# Reading a nanobody interface on a phage connector protein

The surface we are looking at combines several helices with neighbouring loops, and it mixes aromatic, aliphatic and charged side chains. It belongs to a phage gp6-like head-tail connector protein from Enterococcus cecorum, and the binder covering it is a nanobody.

The target sequence is: MNKGMNLPERLKFCLEATIFKKTDEETLDILRKLQTDNTIVSIGKIPVHDFATAALIYLNVISYDENCTENTDYLLEVYTGFKKDYENGTLNL

The starting nanobody is: QVQLVESGGGLVQAGGSLRLSCAASGSTFGIEIMGWYRQAPGKERELVAAISRNGRNIYYADSVKGRFTISRDNAKNTVYLQMNSLKPEDTAVYYCAALDFVTFEDYWGQGTQVTVSS

Predicted starting complex, target first:
Amino acid sequence: MNKGMNLPERLKFCLEATIFKKTDEETLDILRKLQTDNTIVSIGKIPVHDFATAALIYLNVISYDENCTENTDYLLEVYTGFKKDYENGTLNL
Amino acid sequence: QVQLVESGGGLVQAGGSLRLSCAASGSTFGIEIMGWYRQAPGKERELVAAISRNGRNIYYADSVKGRFTISRDNAKNTVYLQMNSLKPEDTAVYYCAALDFVTFEDYWGQGTQVTVSS
């Protein structure tokens, strides 16, 4: 399913999973694979695995206390903001 | 589209200071990370510093830690790089860059030359 996803597609997958609250097993399996992806997002120096971990925390699939890092806290704040923007019609996906 | 316009480059003696500015315009809604790359002749472009929209997640390359400070004014959609204690090794074209966290597209400025004479 995620075969051939480039870097932006992998990151967008994490965002869309959180915004649309996707918890089907196919989505979760992809997110778990992305937790092992150490590719660094350019300017932010944030690895892909932190985006995936933050998505899984947001979806309540894994524990915040056992998985939080500085990067995941930041990304949870970002995801929460984008979710509110999506619900308010300010963000279109 | 997002446009990034840099300013503040120039010629300065070693030990001197410069302040770069980069203003973002256009569809800036999703821009979360802004920062600076530099490229010296014959070298690969390197990330110098980056800052998140909330200002709390900051990166510096080891070569500039303690000398350079990145900051951001979200009301002006502008990022700044204060460069102190400049060395000839800092000579490069400095590029502003931004990353959109909705599309995950990169945007780049045209670059501004910084030349540090010994």
């Amino acid at each position: 399913m995620n075969k051939g996803m480039n870097l932006p597609e992998r990151l967008k997958f994490c965002l869309e999973a959180t915004i649309f609250k996707k918890t089907d097993e196919e989505t979760l399996d992809i997110l778990r694979k992305l937790q092992t992806d150490n590719t660094i997002v350019s300017i932010g120096k944030i690895p892909v695995h932190d985006f995936a971990t933050a998505a899984l925390i947001y979806l309540n699939v894994i524990s915040y206390d056992e998985n939080c890092t500085e990067n995941t806290d930041y990304l949870l704040e970002v995801y929460t903001g984008f979710k509110k923007d999506y619900e308010n019609g300010t963000l279109n996906l | 589209q997002v446009q990034l316009v840099e300013s503040g480059g120039g010629l300065v003696q070693a030990g001197g200071s410069l302040r770069l500015s980069c203003a973002a315009s256009g569809s800036t809604f999703g821009i979360e990370i802004m920062g600076w790359y530099r490229q010296a002749p014959g070298k690969e472009r390197e990330l110098v510093a980056a800052i998140s929209r909330n200002g709390r997640n900051i990166y510096y390359a080891d070569s500039v830690k303690g000398r350079f400070t990145i900051s951001r004014d979200n009301a002006k959609n502008t990022v700044y790089l204060q460069m102190n204690s400049l060395k000839p090794e800092d000579t490069a074209v400095y590029y502003c860059a931004a990353l959109d966290f909705v599309t995950f597209e990169d945007y780049w400025g045209q670059g501004t030359q910084v030349t540090v004479s010994s």

Every structure and binding outcome here is computed, and none is measured. Numbering runs sequentially along each chain, without an antibody numbering scheme. Each candidate mutates the running best and is compared with it, beginning with the starting nanobody.

## 1. F29Y and G30S

We begin in CDR1 with F29Y and G30S, which together are predicted to boost binding. Phe29 lies against the target's Asp85 and Leu91, while Tyr29 keeps only Leu91. Ser30 rests on the target's Phe82, which glycine only grazes. That fuller contact may help, but we cannot divide the credit. The pair becomes the running best.

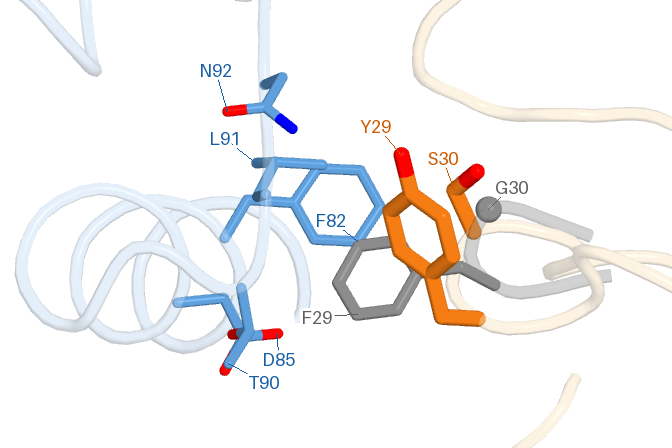
F29Y and G30S near target Phe82, Asp85 and Leu91, with old side chains gray, new ones orange and target residues blue. Throughout, dashed lines are the polar contacts of just the one model drawn; the text counts only contacts that most of the models share.

## 2. A97S

With A97S, in CDR3, predicted binding is about the same. Alanine and serine both just brush the target's Ile43, so the hydroxyl seems to offer little. Binder Asp106 gains a hydrogen bond to target Ser42, without evident benefit. We keep Ala97.

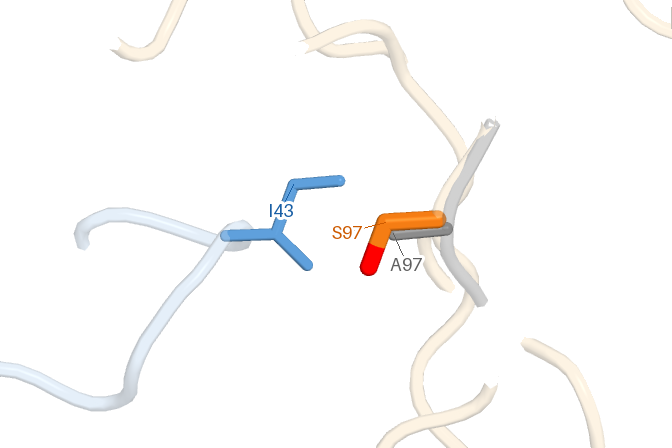
A97S beside target Ile43.

## 3. E32D

Shortening a CDR1 side chain with E32D is predicted to diminish binding sharply. Glu32 hydrogen-bonds to the target's Tyr74 and leans on Val78. Aspartate keeps the bond but loses Val78, and despite some gains elsewhere, binder Asn54 and Phe101 lose their packing with Tyr74. The charge is unchanged, so glutamate's reach probably matters. Glu32 stays.

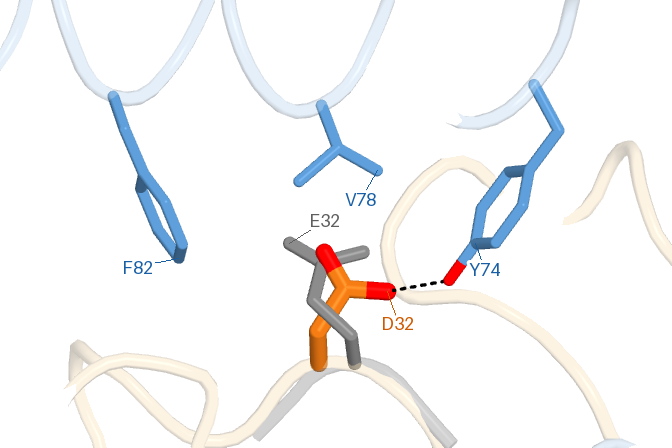
E32D with target Tyr74, Val78 and Phe82.

## 4. E32F and D106L

Next come E32F in CDR1 and D106L in CDR3, and the pair is predicted to diminish binding greatly. Beforehand, Glu32 bonds to the target's Tyr74 and Asp106 lightly touches its Ser42. With both acids made hydrophobic, the nanobody cannot be placed reliably. Either mutation could be responsible, and neither is kept.

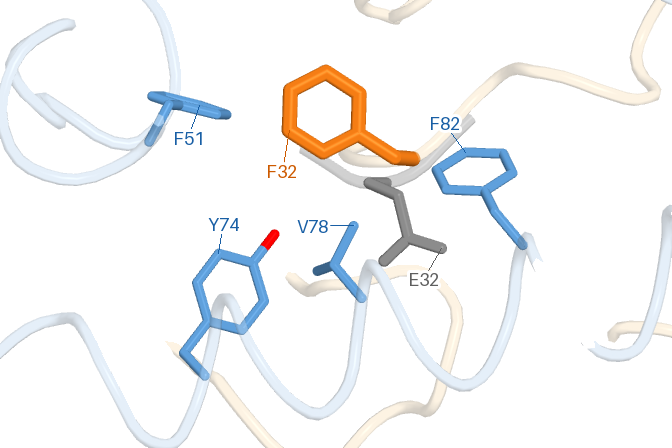
E32F among target Phe51, Tyr74, Val78 and Phe82.

## 5. M34V

M34V, also in CDR1, is predicted to diminish binding. Both residues only skim the target's Ile43, so contacts do not explain this. Position 34 usually faces a nanobody's core, where a shorter, branched residue might support the loop less well. Met34 remains.

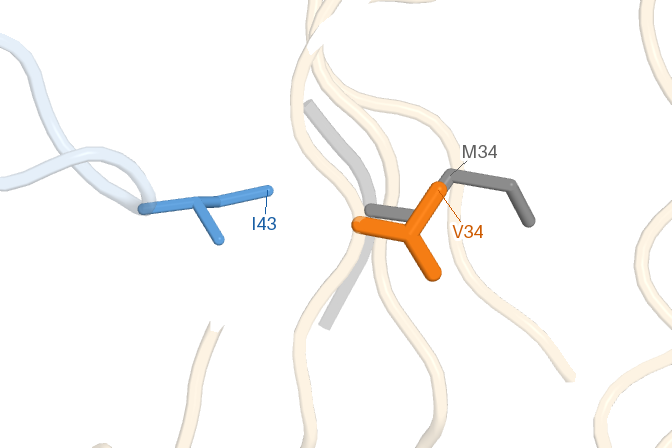
M34V near target Ile43.

## 6. N57F

Moving to CDR2, we find that N57F is predicted to diminish binding. Asn57 hydrogen-bonds to the target's Asn71 and sits against Tyr74. Phenylalanine touches the target's Gly44, Ile46 and Tyr74 but cannot form that bond, and binder Ala50 and Asn54 lose contacts. The broader hydrophobic contact apparently fails to repay those losses, so Asn57 stays.

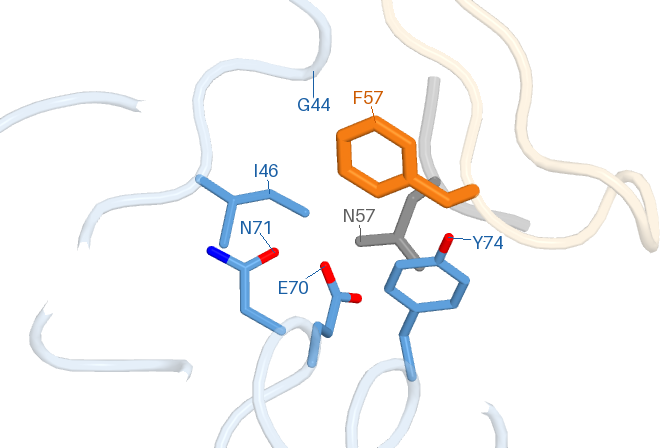
N57F with target Gly44, Ile46, Asn71 and Tyr74.

## 7. R53K

The conservative CDR2 mutation R53K is predicted to boost binding. Arginine and lysine are both positive, and both make only glancing contact with the target's Tyr74, so the interface offers no clear explanation. Lys53 joins Tyr29 and Ser30 in the running best.

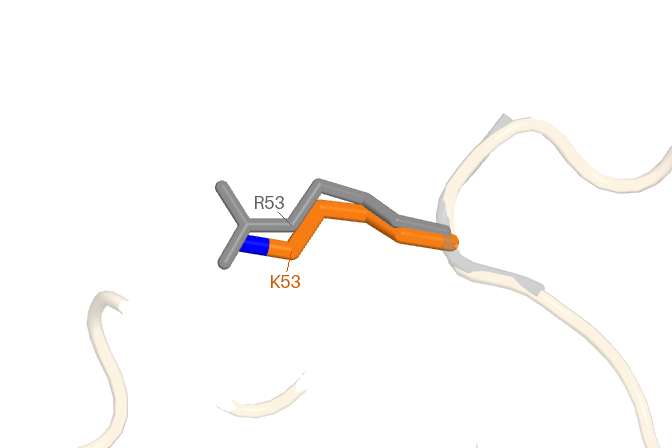
R53K, with no target residue close enough to be drawn.

## 8. E32F

On its own, E32F is predicted to diminish binding severely. Glutamate's contacts with the target's Tyr74 and Val78 give way to a complex with no dependable arrangement. The ring cannot supply the hydrogen bond and may crowd the site. This mutation alone could account for candidate 4, leaving D106L unresolved. We retain Glu32.

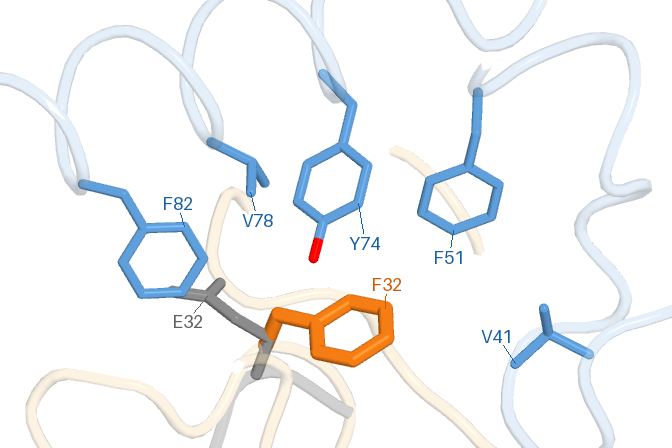
E32F surrounded by target Val41, Phe51, Tyr74, Val78 and Phe82.

## 9. I33V and K53H

Combining I33V in CDR1 with K53H in CDR2 is predicted to diminish binding by a wide margin. Ile33 spans the target's Ile43, Gly44 and Tyr74, whereas the smaller valine reaches only Ile43. His53, like lysine, hardly meets Tyr74. The lost packing is a plausible cause, though histidine may contribute. Both mutations are dropped.

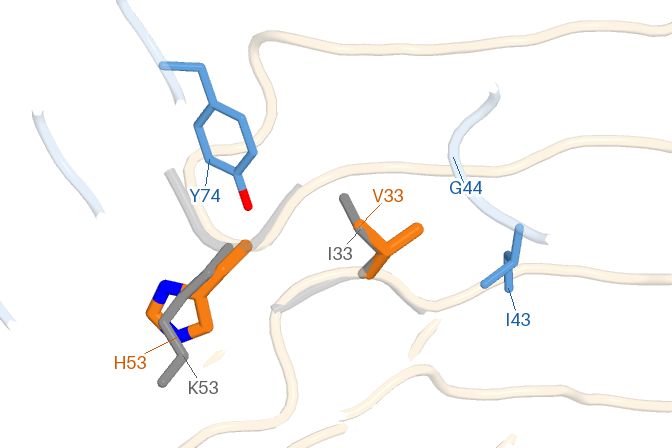
I33V and K53H with target Ile43, Gly44 and Tyr74.

## 10. V102T

Back in CDR3, V102T leaves predicted binding essentially level. Valine contacts the target's Phe82, and the similarly shaped threonine adds Leu15 and Leu93. Meanwhile, binder Asn57 loses its bond to target Asn71. Those changes may offset each other, and Val102 stays.

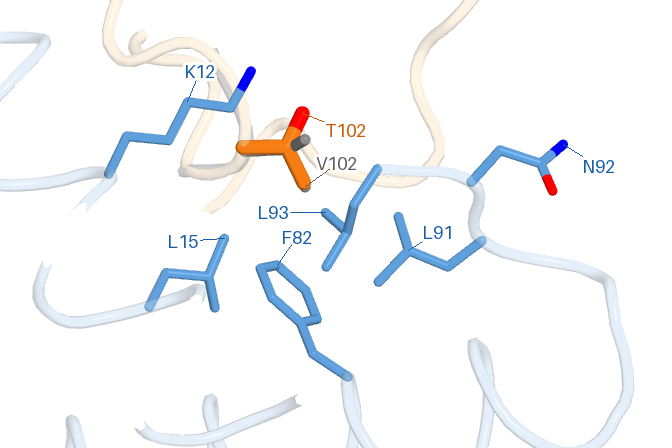
V102T near target Leu15, Phe82 and Leu93.

## 11. Y59D

Now Y59D, in CDR2, is predicted to boost binding greatly. Both side chains lie against the target's Lys45. A small negative residue may suit that positive neighbour, although no salt bridge is modelled.

The surroundings shift too. Binder Tyr37 gains a hydrogen bond to the backbone of target Gly44, and Glu32 settles against target Tyr74. Binder Leu47 trades target Ile43 for Gly44, which binder Ile33 releases. Removing the ring may let the framework seat better. Asp59 enters the running best.

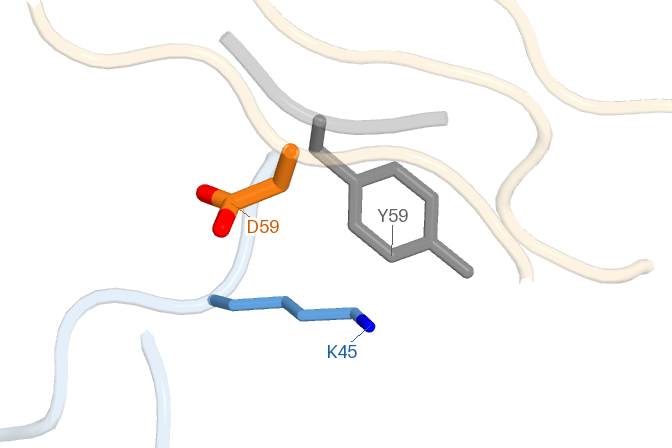
Y59D beside target Lys45.

## 12. E32W

E32W puts tryptophan in CDR1 and is predicted to diminish binding drastically. Glu32 bonds to the target's Tyr74 and nestles against both Tyr74 and Val78, but Trp32 yields no trustworthy placement. Taken with aspartate and phenylalanine, this suggests the site needs a slender polar residue of sufficient length. Glu32 is kept.

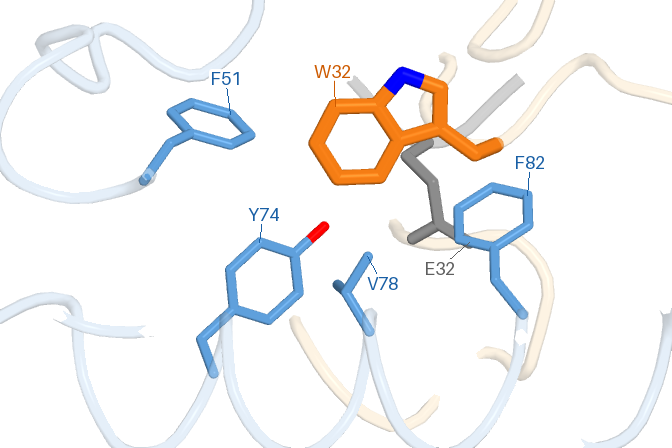
E32W among target Phe51, Tyr74, Val78 and Phe82.

## 13. R56Y

For R56Y, in CDR2, the prediction is little change in binding. Arg56 forms a salt bridge with the target's Glu77, while tyrosine only grazes Glu70. The bridge appears dispensable, perhaps because water competes for exposed charges. With nothing gained, Arg56 remains.

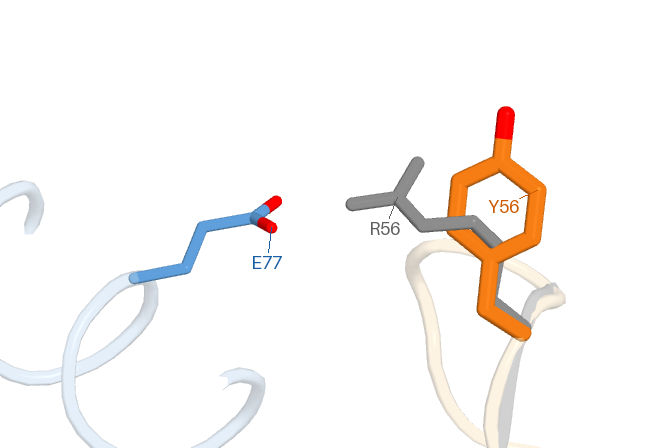
R56Y near target Glu77.

## 14. S52D and D59S

Two CDR2 mutations, S52D and D59S, are together predicted to diminish binding steeply. Asp52 touches the target's Tyr74 as serine does, but brings a charge beside the ring. Ser59 has no lasting target contact, giving up Lys45, and binder Tyr37 and Leu47 let go of target Gly44. Undoing the gains of candidate 11 may explain the fall, though neither mutation is isolated. We keep neither.

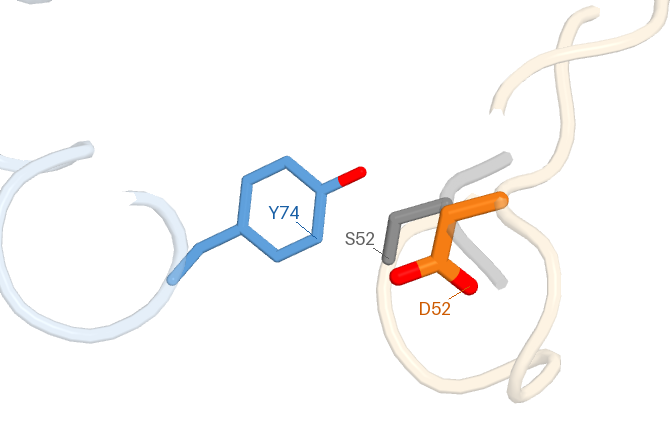
S52D beside target Tyr74.

## 15. D59E and D106Y

Pairing D59E in CDR2 with D106Y in CDR3 is predicted to diminish binding heavily. Glu59 still meets the target's Lys45. Asp106 rests on the target's Ser42 and Ile43, and Tyr106 keeps Ile43 while hydrogen-bonding to Ser42.

Yet binder Tyr37 swaps its bond to target Gly44 for bonds to Ser42 and Ile43, and binder Leu47 and Glu32 lose packing. Either larger residue might disturb the seating, so extra hydrogen bonds need not mean progress. The running best stands.

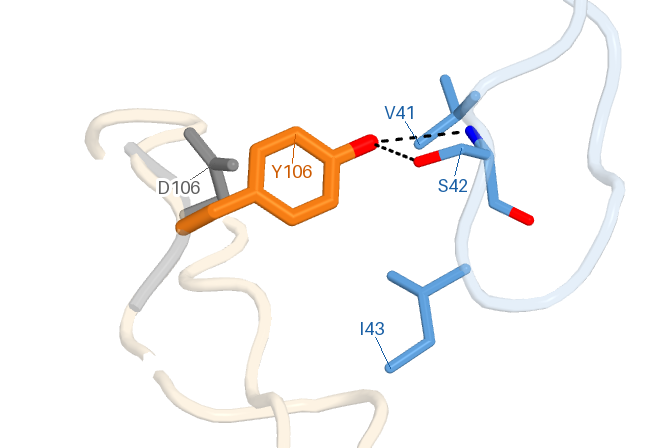
D106Y with target Val41, Ser42 and Ile43.

## 16. F101I and T103Q

Within CDR3, F101I with T103Q is predicted to diminish binding profoundly. Phe101 sits among the target's Phe51, Tyr74, Leu75 and Phe82, while Thr103 scarcely reaches its Pro8. After mutation, the binding position is uncertain. Losing a ring from that largely aromatic pocket is the likelier cause, but glutamine cannot be cleared. Both are discarded.

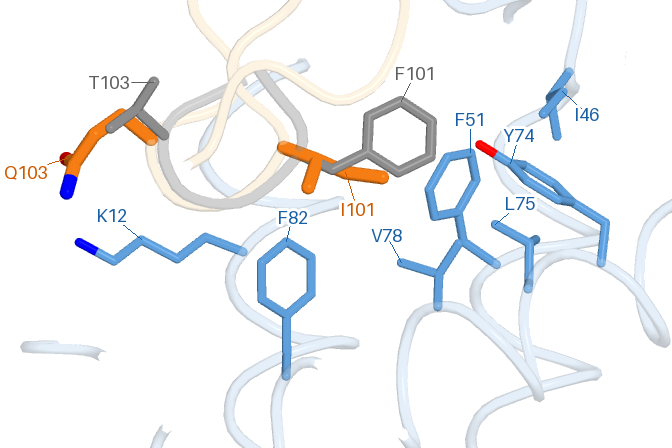
F101I and T103Q with target Phe51, Tyr74, Leu75 and Phe82.

## 17. L99Q

L99Q, in the same loop, is predicted to diminish binding. Both residues contact the target's Val41 and Ile43, but a polar amide probably suits these hydrocarbon side chains less well. Binder Leu47 also loses target Gly44. Leu99 stays.

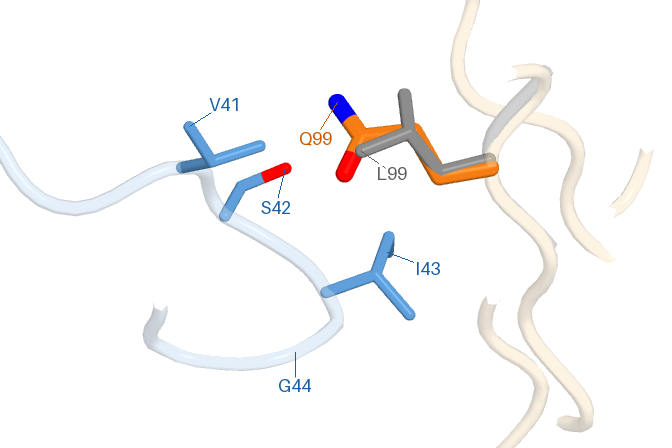
L99Q against target Val41 and Ile43.

## 18. F104V

A smaller CDR3 residue, from F104V, is predicted to diminish binding substantially. Phe104 covers the target's Pro8, Leu11, Lys12 and Phe51, while valine reaches only Pro8 and Leu11. Binder Tyr37 and Leu47 lose target Gly44 as well. The ring seems to fill this hollow and steady the wider interface, so we keep it.

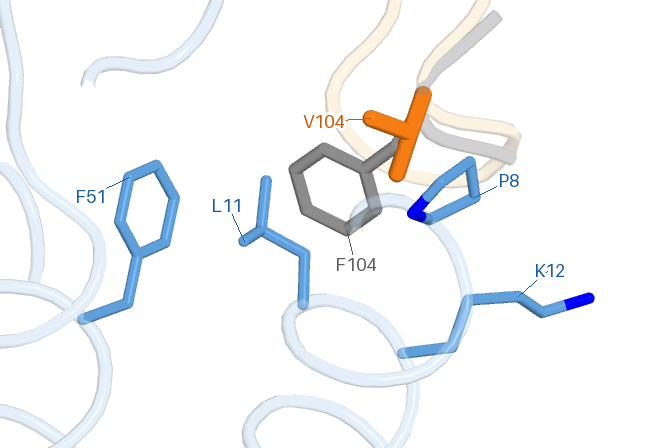
F104V with target Pro8, Leu11, Lys12 and Phe51.

## The final design

The overall best is candidate 11, carrying F29Y, G30S, R53K and Y59D. It is predicted to bind far better than the start, with a confidently modelled interface. In this model, Tyr29 contacts the target's Phe82, Asp85 and Leu91 and hydrogen-bonds to Asp85.

Its sequence is: QVQLVESGGGLVQAGGSLRLSCAASGSTYSIEIMGWYRQAPGKERELVAAISKNGRNIDYADSVKGRFTISRDNAKNTVYLQMNSLKPEDTAVYYCAALDFVTFEDYWGQGTQVTVSS

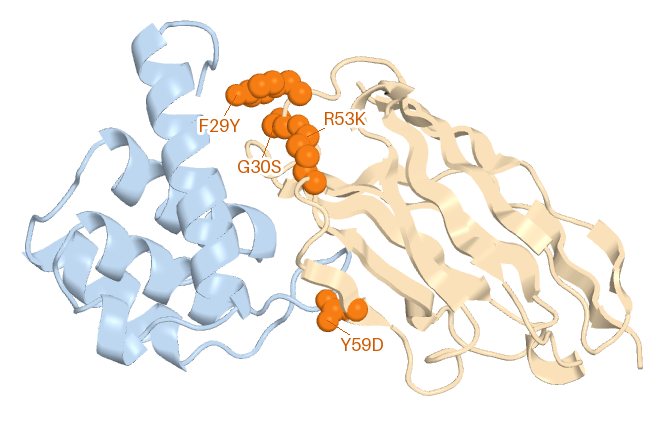
The final complex, with the target pale blue, the binder pale orange and side chains that differ from the start as orange spheres.

## What this target wants

The predictions favor hydrophobic side chains in CDR3: Phe104 over the target's Pro8, Leu11, Lys12 and Phe51, Leu99 against its Val41 and Ile43, and probably Phe101 in the pocket between its Phe51, Tyr74 and Phe82.

Around the target's Tyr74, they favor binder Glu32 for both reach and hydrogen bonding, Asn57 over an aromatic ring, and probably Ile33. Beside the target's Lys45, they favor Asp59, with framework Tyr37 and Leu47 engaging target Gly44. Tyr29 and Ser30 are favored as a pair, while the preferences for Lys53 and Met34 lack a clear contact explanation.

Binder positions 56, 97 and 102 tolerate the substitutions tried. The predictions argue against shortening Glu32 or making it aromatic, shrinking Phe104, and making Leu99 polar. Above all, they favor keeping each side chain matched to its site over simply adding contacts.